# An antibody Fv against a bacterial metallopeptidase family protein

The binder covers a largely helical surface of its target, a bacterial metallopeptidase family protein. A lysine-rich stretch lies there beside a patch of aromatic and aliphatic side chains.

Target sequence: MDMVIFESLIEDAIERIPKKFKKILEKENIKLLAREKTPDAIHDKFKNSIVFGVFIGVPHNKRSIFNIQSEPTRIELYKESFEQVFKKEEEIETQIVKTVIHEIGHYFGFSEEELRHYRV

Starting antibody Fv: VH: QVQLVQSGAEVKKPGASVKVSCKASGYTNEYTILNWMRQAPGQGLEWMGWILIGNGVATYADKFQGRVTFTLDTSISTAYMELSRLRSDDTAVYYCAREVPDEEKNASYLIWGQGTLVTVSS VL: DVVMTQSPLSLPVTLGQPASISCRSSQSLLDSSGEDWLHWYLQKPGQSPQLLIYENSNRFSGVPDRFSGSGSGTDFTLKISRVEAEDVGVYYCMQTQQDPLTFGQGTKLEIK

In silico complex, binder last:
Amino acid sequence: MDMVIFESLIEDAIERIPKKFKKILEKENIKLLAREKTPDAIHDKFKNSIVFGVFIGVPHNKRSIFNIQSEPTRIELYKESFEQVFKKEEEIETQIVKTVIHEIGHYFGFSEEELRHYRV
Amino acid sequence: QVQLVQSGAEVKKPGASVKVSCKASGYTNEYTILNWMRQAPGQGLEWMGWILIGNGVATYADKFQGRVTFTLDTSISTAYMELSRLRSDDTAVYYCAREVPDEEKNASYLIWGQGTLVTVSS
Amino acid sequence: DVVMTQSPLSLPVTLGQPASISCRSSQSLLDSSGEDWLHWYLQKPGQSPQLLIYENSNRFSGVPDRFSGSGSGTDFTLKISRVEAEDVGVYYCMQTQQDPLTFGQGTKLEIK
């Protein structure tokens, strides 16, 4: 699909998350960024798994004056990853919702193992 | 409409633990925030924290950090609040309260369970 | 934490007369989209809190139109245009702008 269409699906997906989390994204200036493909460094880290998105930044429970980050806190979403698994835009939108909710778990300091326990 | 049904009243001794359940009835969104509140007899309301239904991410009020745990059993649409090392001043009615969106008004509100009285006495 | 201060704490009212309850927050509850994250509840004796007004201006389904919310930012008012016997109970304001969620102390409305 076109990147513009993927960005539109991201915008639609944002409206489907809890209002409290939409507000956290705004208040904490957490950007949702569309990318064409998963960067090589991330691909290598996840042992050839399909990675829909990643949280990048300092988690909420580790924020302090001594942990001031210069990089923007963000969630990156990888269009090719969704396209590899899903064909319909509706399915991709639903998976974006699940991915964003999962990555917000990382903002609160949960590990991949802890998030997998709740089948997210 | 979503309804929240909580477990029945409990009587505990100091030092014990209590686990209160909150079952959602009716159709619900998979990803929503469930708050836990309490109200001591004759007192106001106090927030204990929330859990995200869907992934189990939880945040606890500082006062309860280390004594309270929120958990989910999604197979039966039920959330749990466990409070350990109970003291007499933990005697209260405990409420679950779920966030419900009102997309038409770009707003949200809480719906509350009926409450669970927990009495801690020696 | 956001401190919520209600006044009065006790409100005796004659049936059919208006009533007003004030709620003040220590920080603005207004978000960037112009919404106030301030809610009003009525707790009748022996019952759980029941929602009256959410986000300051929205009357919950089934709540009579004699209930209205006004104000913005840090100063809010719940108004009852004509008090009825069923309005007796304790009124709470609650903010959801930030964690921890906090409540006013409550206003006990009684019929004189």

Every structure and outcome here is computed, so the verdicts reflect predicted interface scores and no measured affinity. Numbering runs sequentially along each chain. Each candidate is made from, and compared with, the best design so far, called the parent sequence.

## The CDR3 loops and the lysine-rich helix

What does heavy-chain P101E do, where the proline in CDR-H3 has no steady contact with the target?

Prediction: The candidate is superior by the score and becomes the parent sequence. Glu101 forms a salt bridge with target Lys22, lies against target Lys19 and hydrogen-bonds to its backbone. Elsewhere, heavy-chain Glu30 pairs with target Arg16, and heavy-chain Tyr31 meets target Pro18. The acid probably helps by complementing the helix's positive charge.

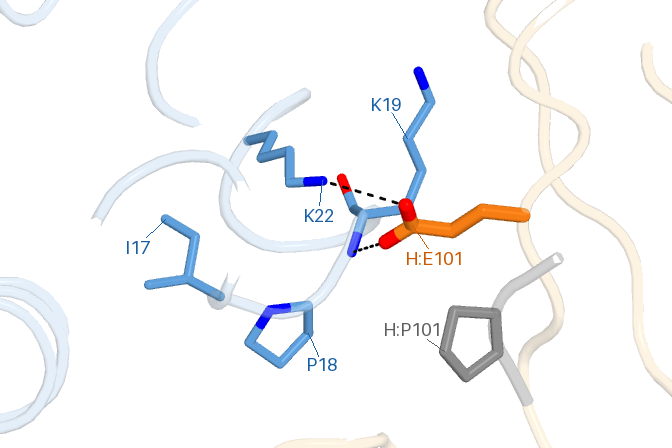
Heavy-chain P101E beside target Lys19 and Lys22, with the old side chain gray, the new one orange and target residues blue. The close-ups each come from a single predicted structure, whose polar contacts are dashed; the discussion ignores those that don't recur across predictions.

Heavy-chain Ser108 only grazes target Lys19. What happens with S108G?

Prediction: This replacement is inferior by the score and is dropped. Glycine still grazes Lys19, which gains a salt bridge to light-chain Glu35, so the contacts do not explain the decline.

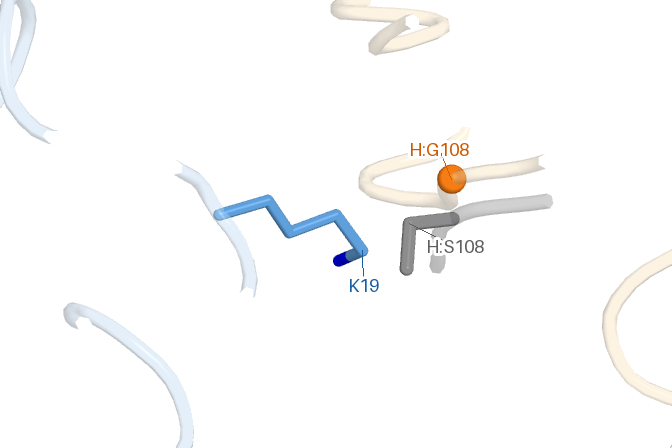
Heavy-chain S108G next to target Lys19.

How does heavy-chain S108E fare, putting an acid in place of that serine near target Lys19?

Prediction: By the score it is far inferior, and no reliable binding pose emerges. A nearby lysine does not guarantee a salt bridge. With the glycine result, this suggests that the loop suits serine's particular size and backbone preferences.

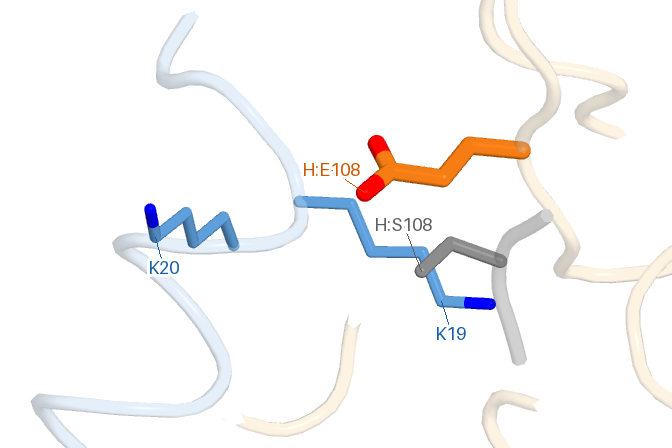
Heavy-chain S108E, overlaid on the parent's pose, near target Lys19 and Lys20.

Light-chain Gln97, in CDR-L3, brushes target Lys27. What follows from Q97W?

Prediction: Tryptophan is superior by the score and is carried forward. It rests against Lys27 and makes a backbone hydrogen bond with it. Light-chain Trp37 also reaches Lys27, while light-chain Glu55 pairs with target Lys23. The broad ring likely gives the lysine's hydrocarbon stem more surface to lie on.

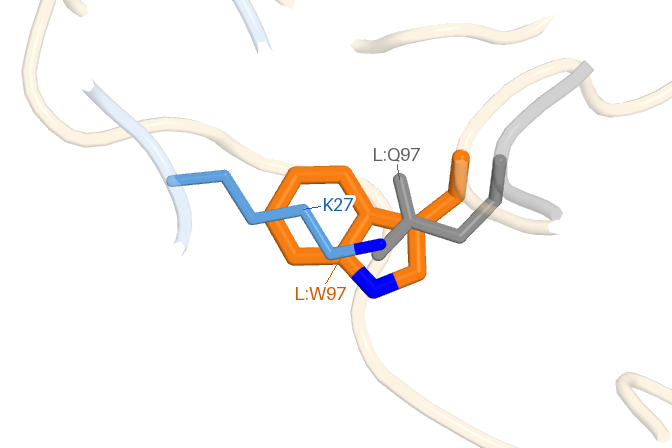
Light-chain Q97W beside target Lys27.

## The hydrophobic patch and its borders

Heavy-chain Tyr31, in CDR-H1, touches target Pro18, Val97 and Ile101, while light-chain framework Trp37 touches target Lys23 and Lys27. What if Y31F and W37D are combined?

Prediction: The pair is far inferior by the score, and the antibody sits differently. Phe31 contacts target Phe21, Gly105, Phe108, Phe110 and Val120, with a backbone hydrogen bond to target Lys20. Asp37 forms salt bridges with Lys23 and Lys27. These attractive contacts apparently fail to make up for the original arrangement, though this candidate cannot apportion the blame.

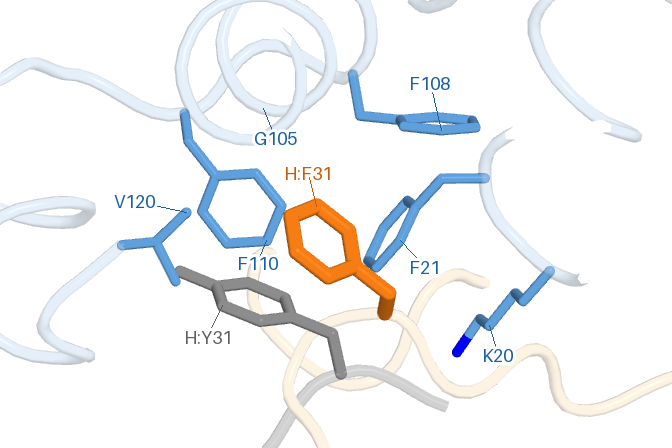
Heavy-chain Y31F, with the parent overlaid on the candidate's pose, among target Lys20, Phe21, Phe108 and Phe110.

Heavy-chain Ile33 and Trp50 both lie against target Lys20 and Phe21, and Trp50 also meets target Phe108. What comes of I33W with W50E?

Prediction: The result is far inferior by the score, with no dependable pose. Tryptophan may crowd position 33, and glutamate may bury a charge against aromatic rings. Either could be responsible.

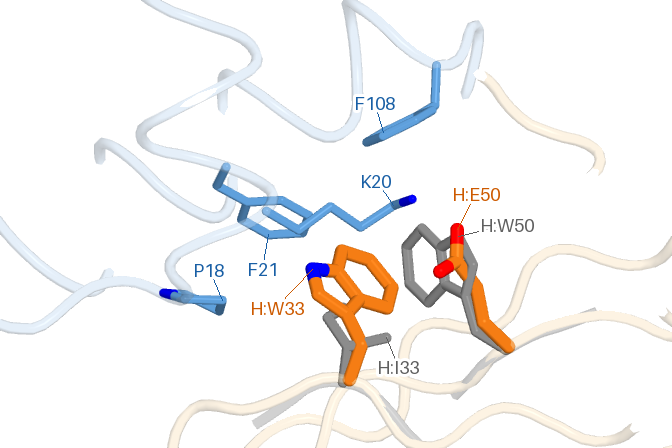
Heavy-chain I33W and W50E, placed on the parent's pose, with target Pro18, Lys20, Phe21 and Phe108.

In CDR-H2, heavy-chain Leu52 contacts target Phe21, and heavy-chain Ala58 skims target Phe110. How do L52V and A58S perform together?

Prediction: They are inferior by the score, although both positions keep those contacts. Heavy-chain Tyr31, Ile33 and Val57 gain target Lys98, Pro18 and Gly105, respectively. However, Val57 leaves target Tyr118, and heavy-chain Glu99 loses its packing and hydrogen bond with target Lys20. These indirect losses may outweigh the gains.

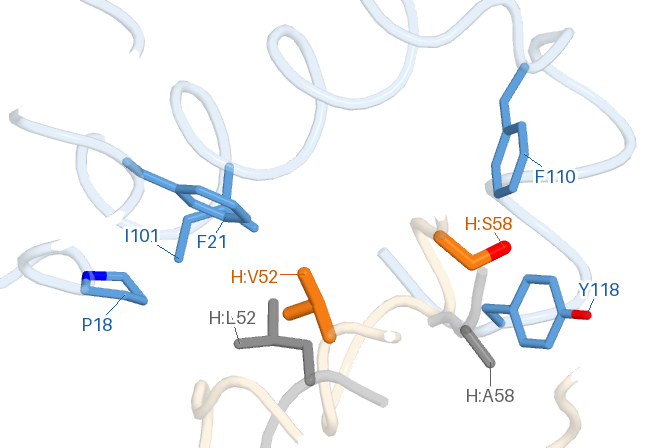
Heavy-chain L52V and A58S near target Phe21, Phe110 and Tyr118.

What does heavy-chain Y31F do alone, removing the hydroxyl from the ring that touches target Pro18, Val97 and Ile101?

Prediction: This single replacement is far inferior by the score. The ring moves to target Phe21, Gly105, Phe108 and Phe110. Heavy-chain Ile33 and Leu52 lose Phe21, and heavy-chain Val57 loses Phe110, although target Lys19 gains polar partners. The hydroxyl may favor the parent's pose by making burial among the phenylalanines costly.

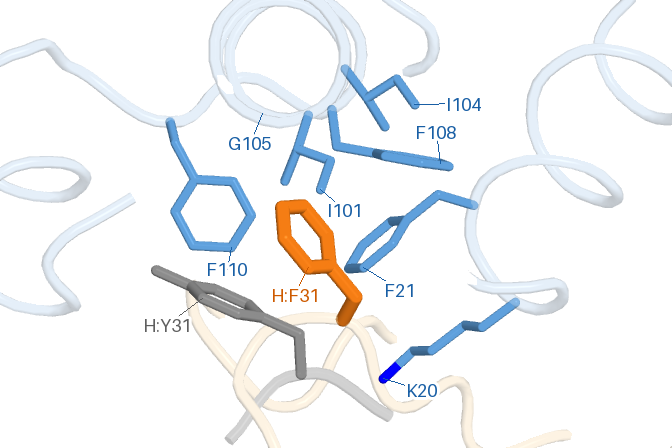
Heavy-chain Y31F, with the parent superimposed on the candidate's pose, near target Phe21, Gly105, Phe108 and Phe110.

## Around the charged helix

Heavy-chain Tyr31 meets target Pro18, Val97 and Ile101, while heavy-chain Glu101 engages target Lys19 and Lys22. What is the effect of Y31G plus E101F?

Prediction: The candidate is far inferior by the score and cannot be placed with confidence. Losing a packing ring and losing a salt-bridging acid are both plausible causes.

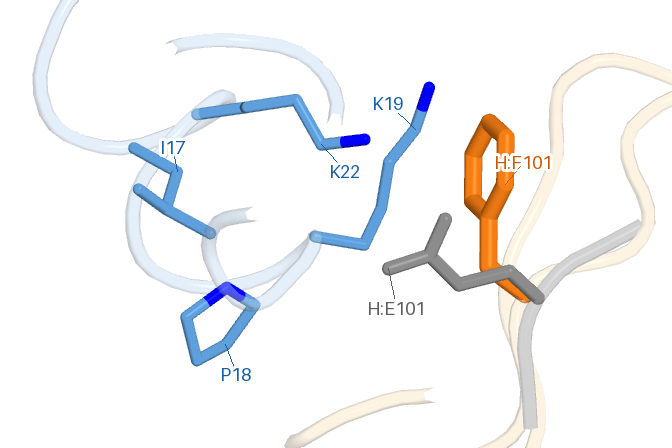
Heavy-chain E101F, overlaid on the parent's pose, beside target Lys19 and Lys22.

Heavy-chain Ser108 now rests on target Lys19, and light-chain Asp31 sits near the like-charged target Glu26. How does S108G fare alongside D31E?

Prediction: Together they are far inferior by the score, and the pose is uncertain. The longer acid might sharpen repulsion from Glu26, but S108G was already unfavorable in an earlier parent sequence.

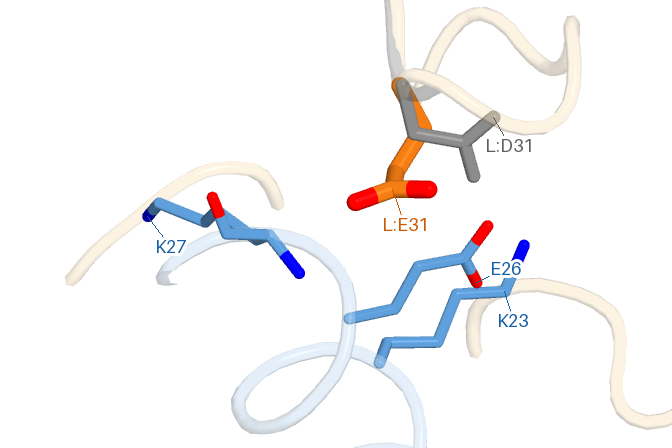
Light-chain D31E, placed on the parent's pose, near target Lys23, Glu26 and Lys27.

Heavy-chain Glu99 lies against target Lys19 and Lys20, hydrogen-bonding to the latter's backbone, while light-chain Trp37 covers target Lys23 and Lys27. What happens with E99M and W37I?

Prediction: By the score this pair is far inferior, yielding no trustworthy pose. Methionine lacks the acid's charge and strong hydrogen bonding, and isoleucine offers less surface than tryptophan, so either could disturb the fit along the helix.

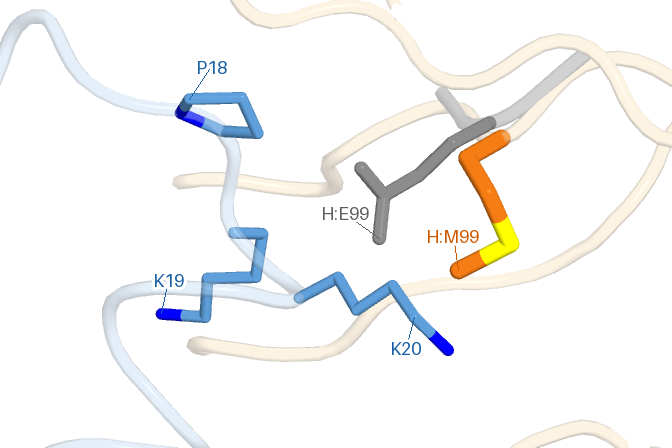
Heavy-chain E99M, overlaid on the parent's pose, with target Pro18, Lys19 and Lys20.

## CDR-H2 and the aromatic surface

Heavy-chain Ala58 makes only glancing contact with target Phe110. What does A58R change?

Prediction: The candidate is about level by the score, so the parent sequence stays. Arg58 reaches target Tyr118, and target Lys19 gains partners. Meanwhile, heavy-chain Val57 loses Tyr118, and some packing on target Lys20 and Lys27 disappears. The gains and losses seem to cancel.

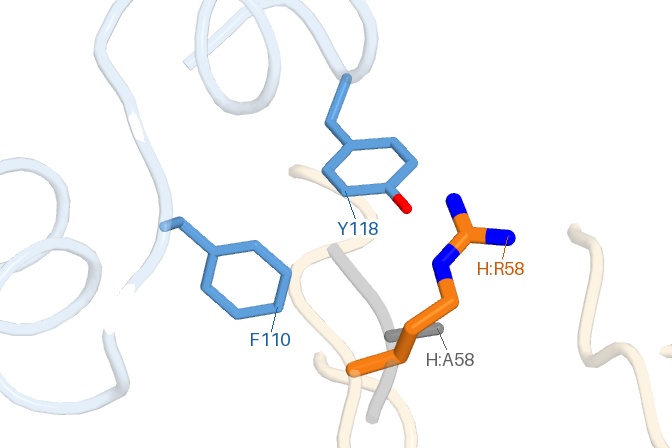
Heavy-chain A58R beside target Phe110 and Tyr118.

Heavy-chain Asn55 lightly touches target Ile101 and Tyr118, and heavy-chain Thr59 just reaches target Phe110. What results from N55F with T59L?

Prediction: The combination is superior by the score, and both replacements are kept. Phe55 packs against target Lys98 and Ile101. Leu59 and heavy-chain Trp50 settle on Phe110, while heavy-chain Ile33 loses target Phe21. Larger nonpolar side chains probably cover this greasy surface better, though neither replacement can be credited alone.

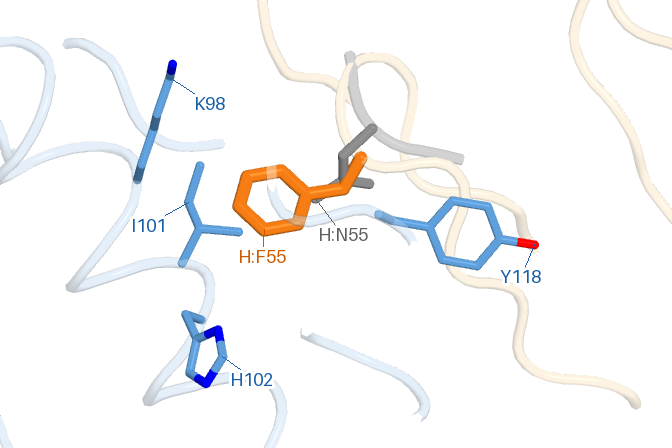
Heavy-chain N55F among target Lys98, Ile101, His102 and Tyr118.

Heavy-chain Val57 sits against target Phe110 and Tyr118. How does V57P compare?

Prediction: Proline is superior by the score and joins the parent sequence. It keeps both contacts, while heavy-chain Ile33 gains target Pro18 and Phe21, and heavy-chain Phe55 gains target Val120. Heavy-chain Tyr31 and Leu52 ease away from target Ile101 and Phe21, respectively. Proline's restricted backbone may hold the loop in a shape that suits its neighbors.

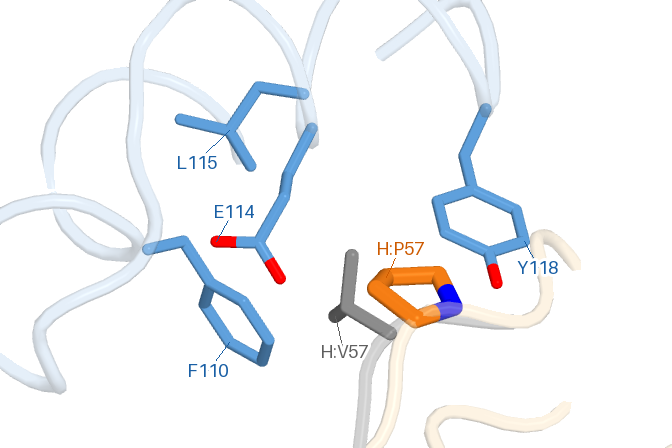
Heavy-chain V57P near target Phe110 and Tyr118.

Heavy-chain Leu52 now only skirts target Pro18, Phe21 and Ile101, and heavy-chain Ser108 contacts target Lys19. What about L52R with S108P?

Prediction: This candidate is far inferior by the score, without a credible pose. Arginine may bring charge into nonpolar surroundings, and proline may distort CDR-H3, but their effects cannot be separated.

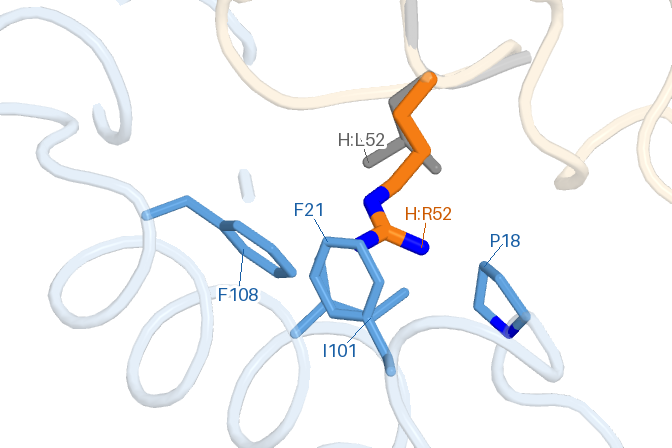
Heavy-chain L52R, placed on the parent's pose, among target Pro18, Phe21, Ile101 and Phe108.

## The whole interface

The best design carries heavy-chain N55F, V57P, T59L and P101E with light-chain Q97W. It is far superior to the start by the score, and its interface is predicted with confidence.

Final sequence: VH: QVQLVQSGAEVKKPGASVKVSCKASGYTNEYTILNWMRQAPGQGLEWMGWILIGFGPALYADKFQGRVTFTLDTSISTAYMELSRLRSDDTAVYYCAREVEDEEKNASYLIWGQGTLVTVSS VL: DVVMTQSPLSLPVTLGQPASISCRSSQSLLDSSGEDWLHWYLQKPGQSPQLLIYENSNRFSGVPDRFSGSGSGTDFTLKISRVEAEDVGVYYCMQTWQDPLTFGQGTKLEIK

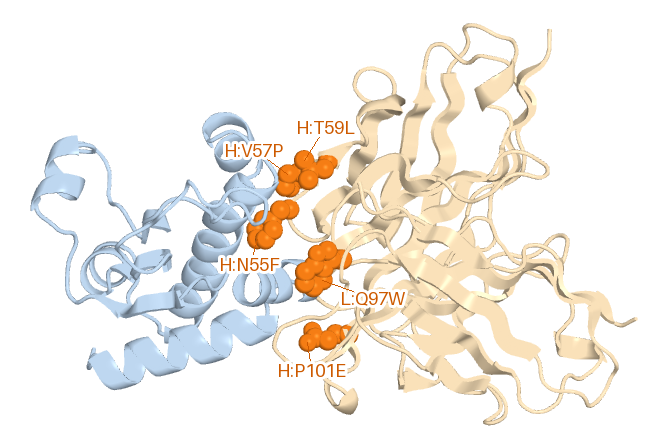
The final complex, with the target pale blue, the binder pale orange and side chains that differ from the start as orange spheres.

Along the target's basic helix, the predictions favor well-placed acids and broad rings. Heavy-chain Glu30 and Glu101 pair with target Arg16 and Lys22, and light-chain Glu55 and Asp99 with target Lys23 and Lys20. Heavy-chain Glu99 hydrogen-bonds to the helix backbone, while light-chain Trp37 and Trp97 lie against its lysines.

Over the hydrophobic patch, they favor nonpolar packing from heavy-chain Ile33, Trp50, Phe55, Pro57 and Leu59. They also favor keeping tyrosine at heavy-chain position 31 and serine at 108.

The clearest heavy-chain choices to avoid are phenylalanine at 31 and glycine or glutamate at 108. Charges at heavy-chain 50 or 52 and loss of light-chain Trp37 also look unfavorable, although that evidence comes only from paired replacements.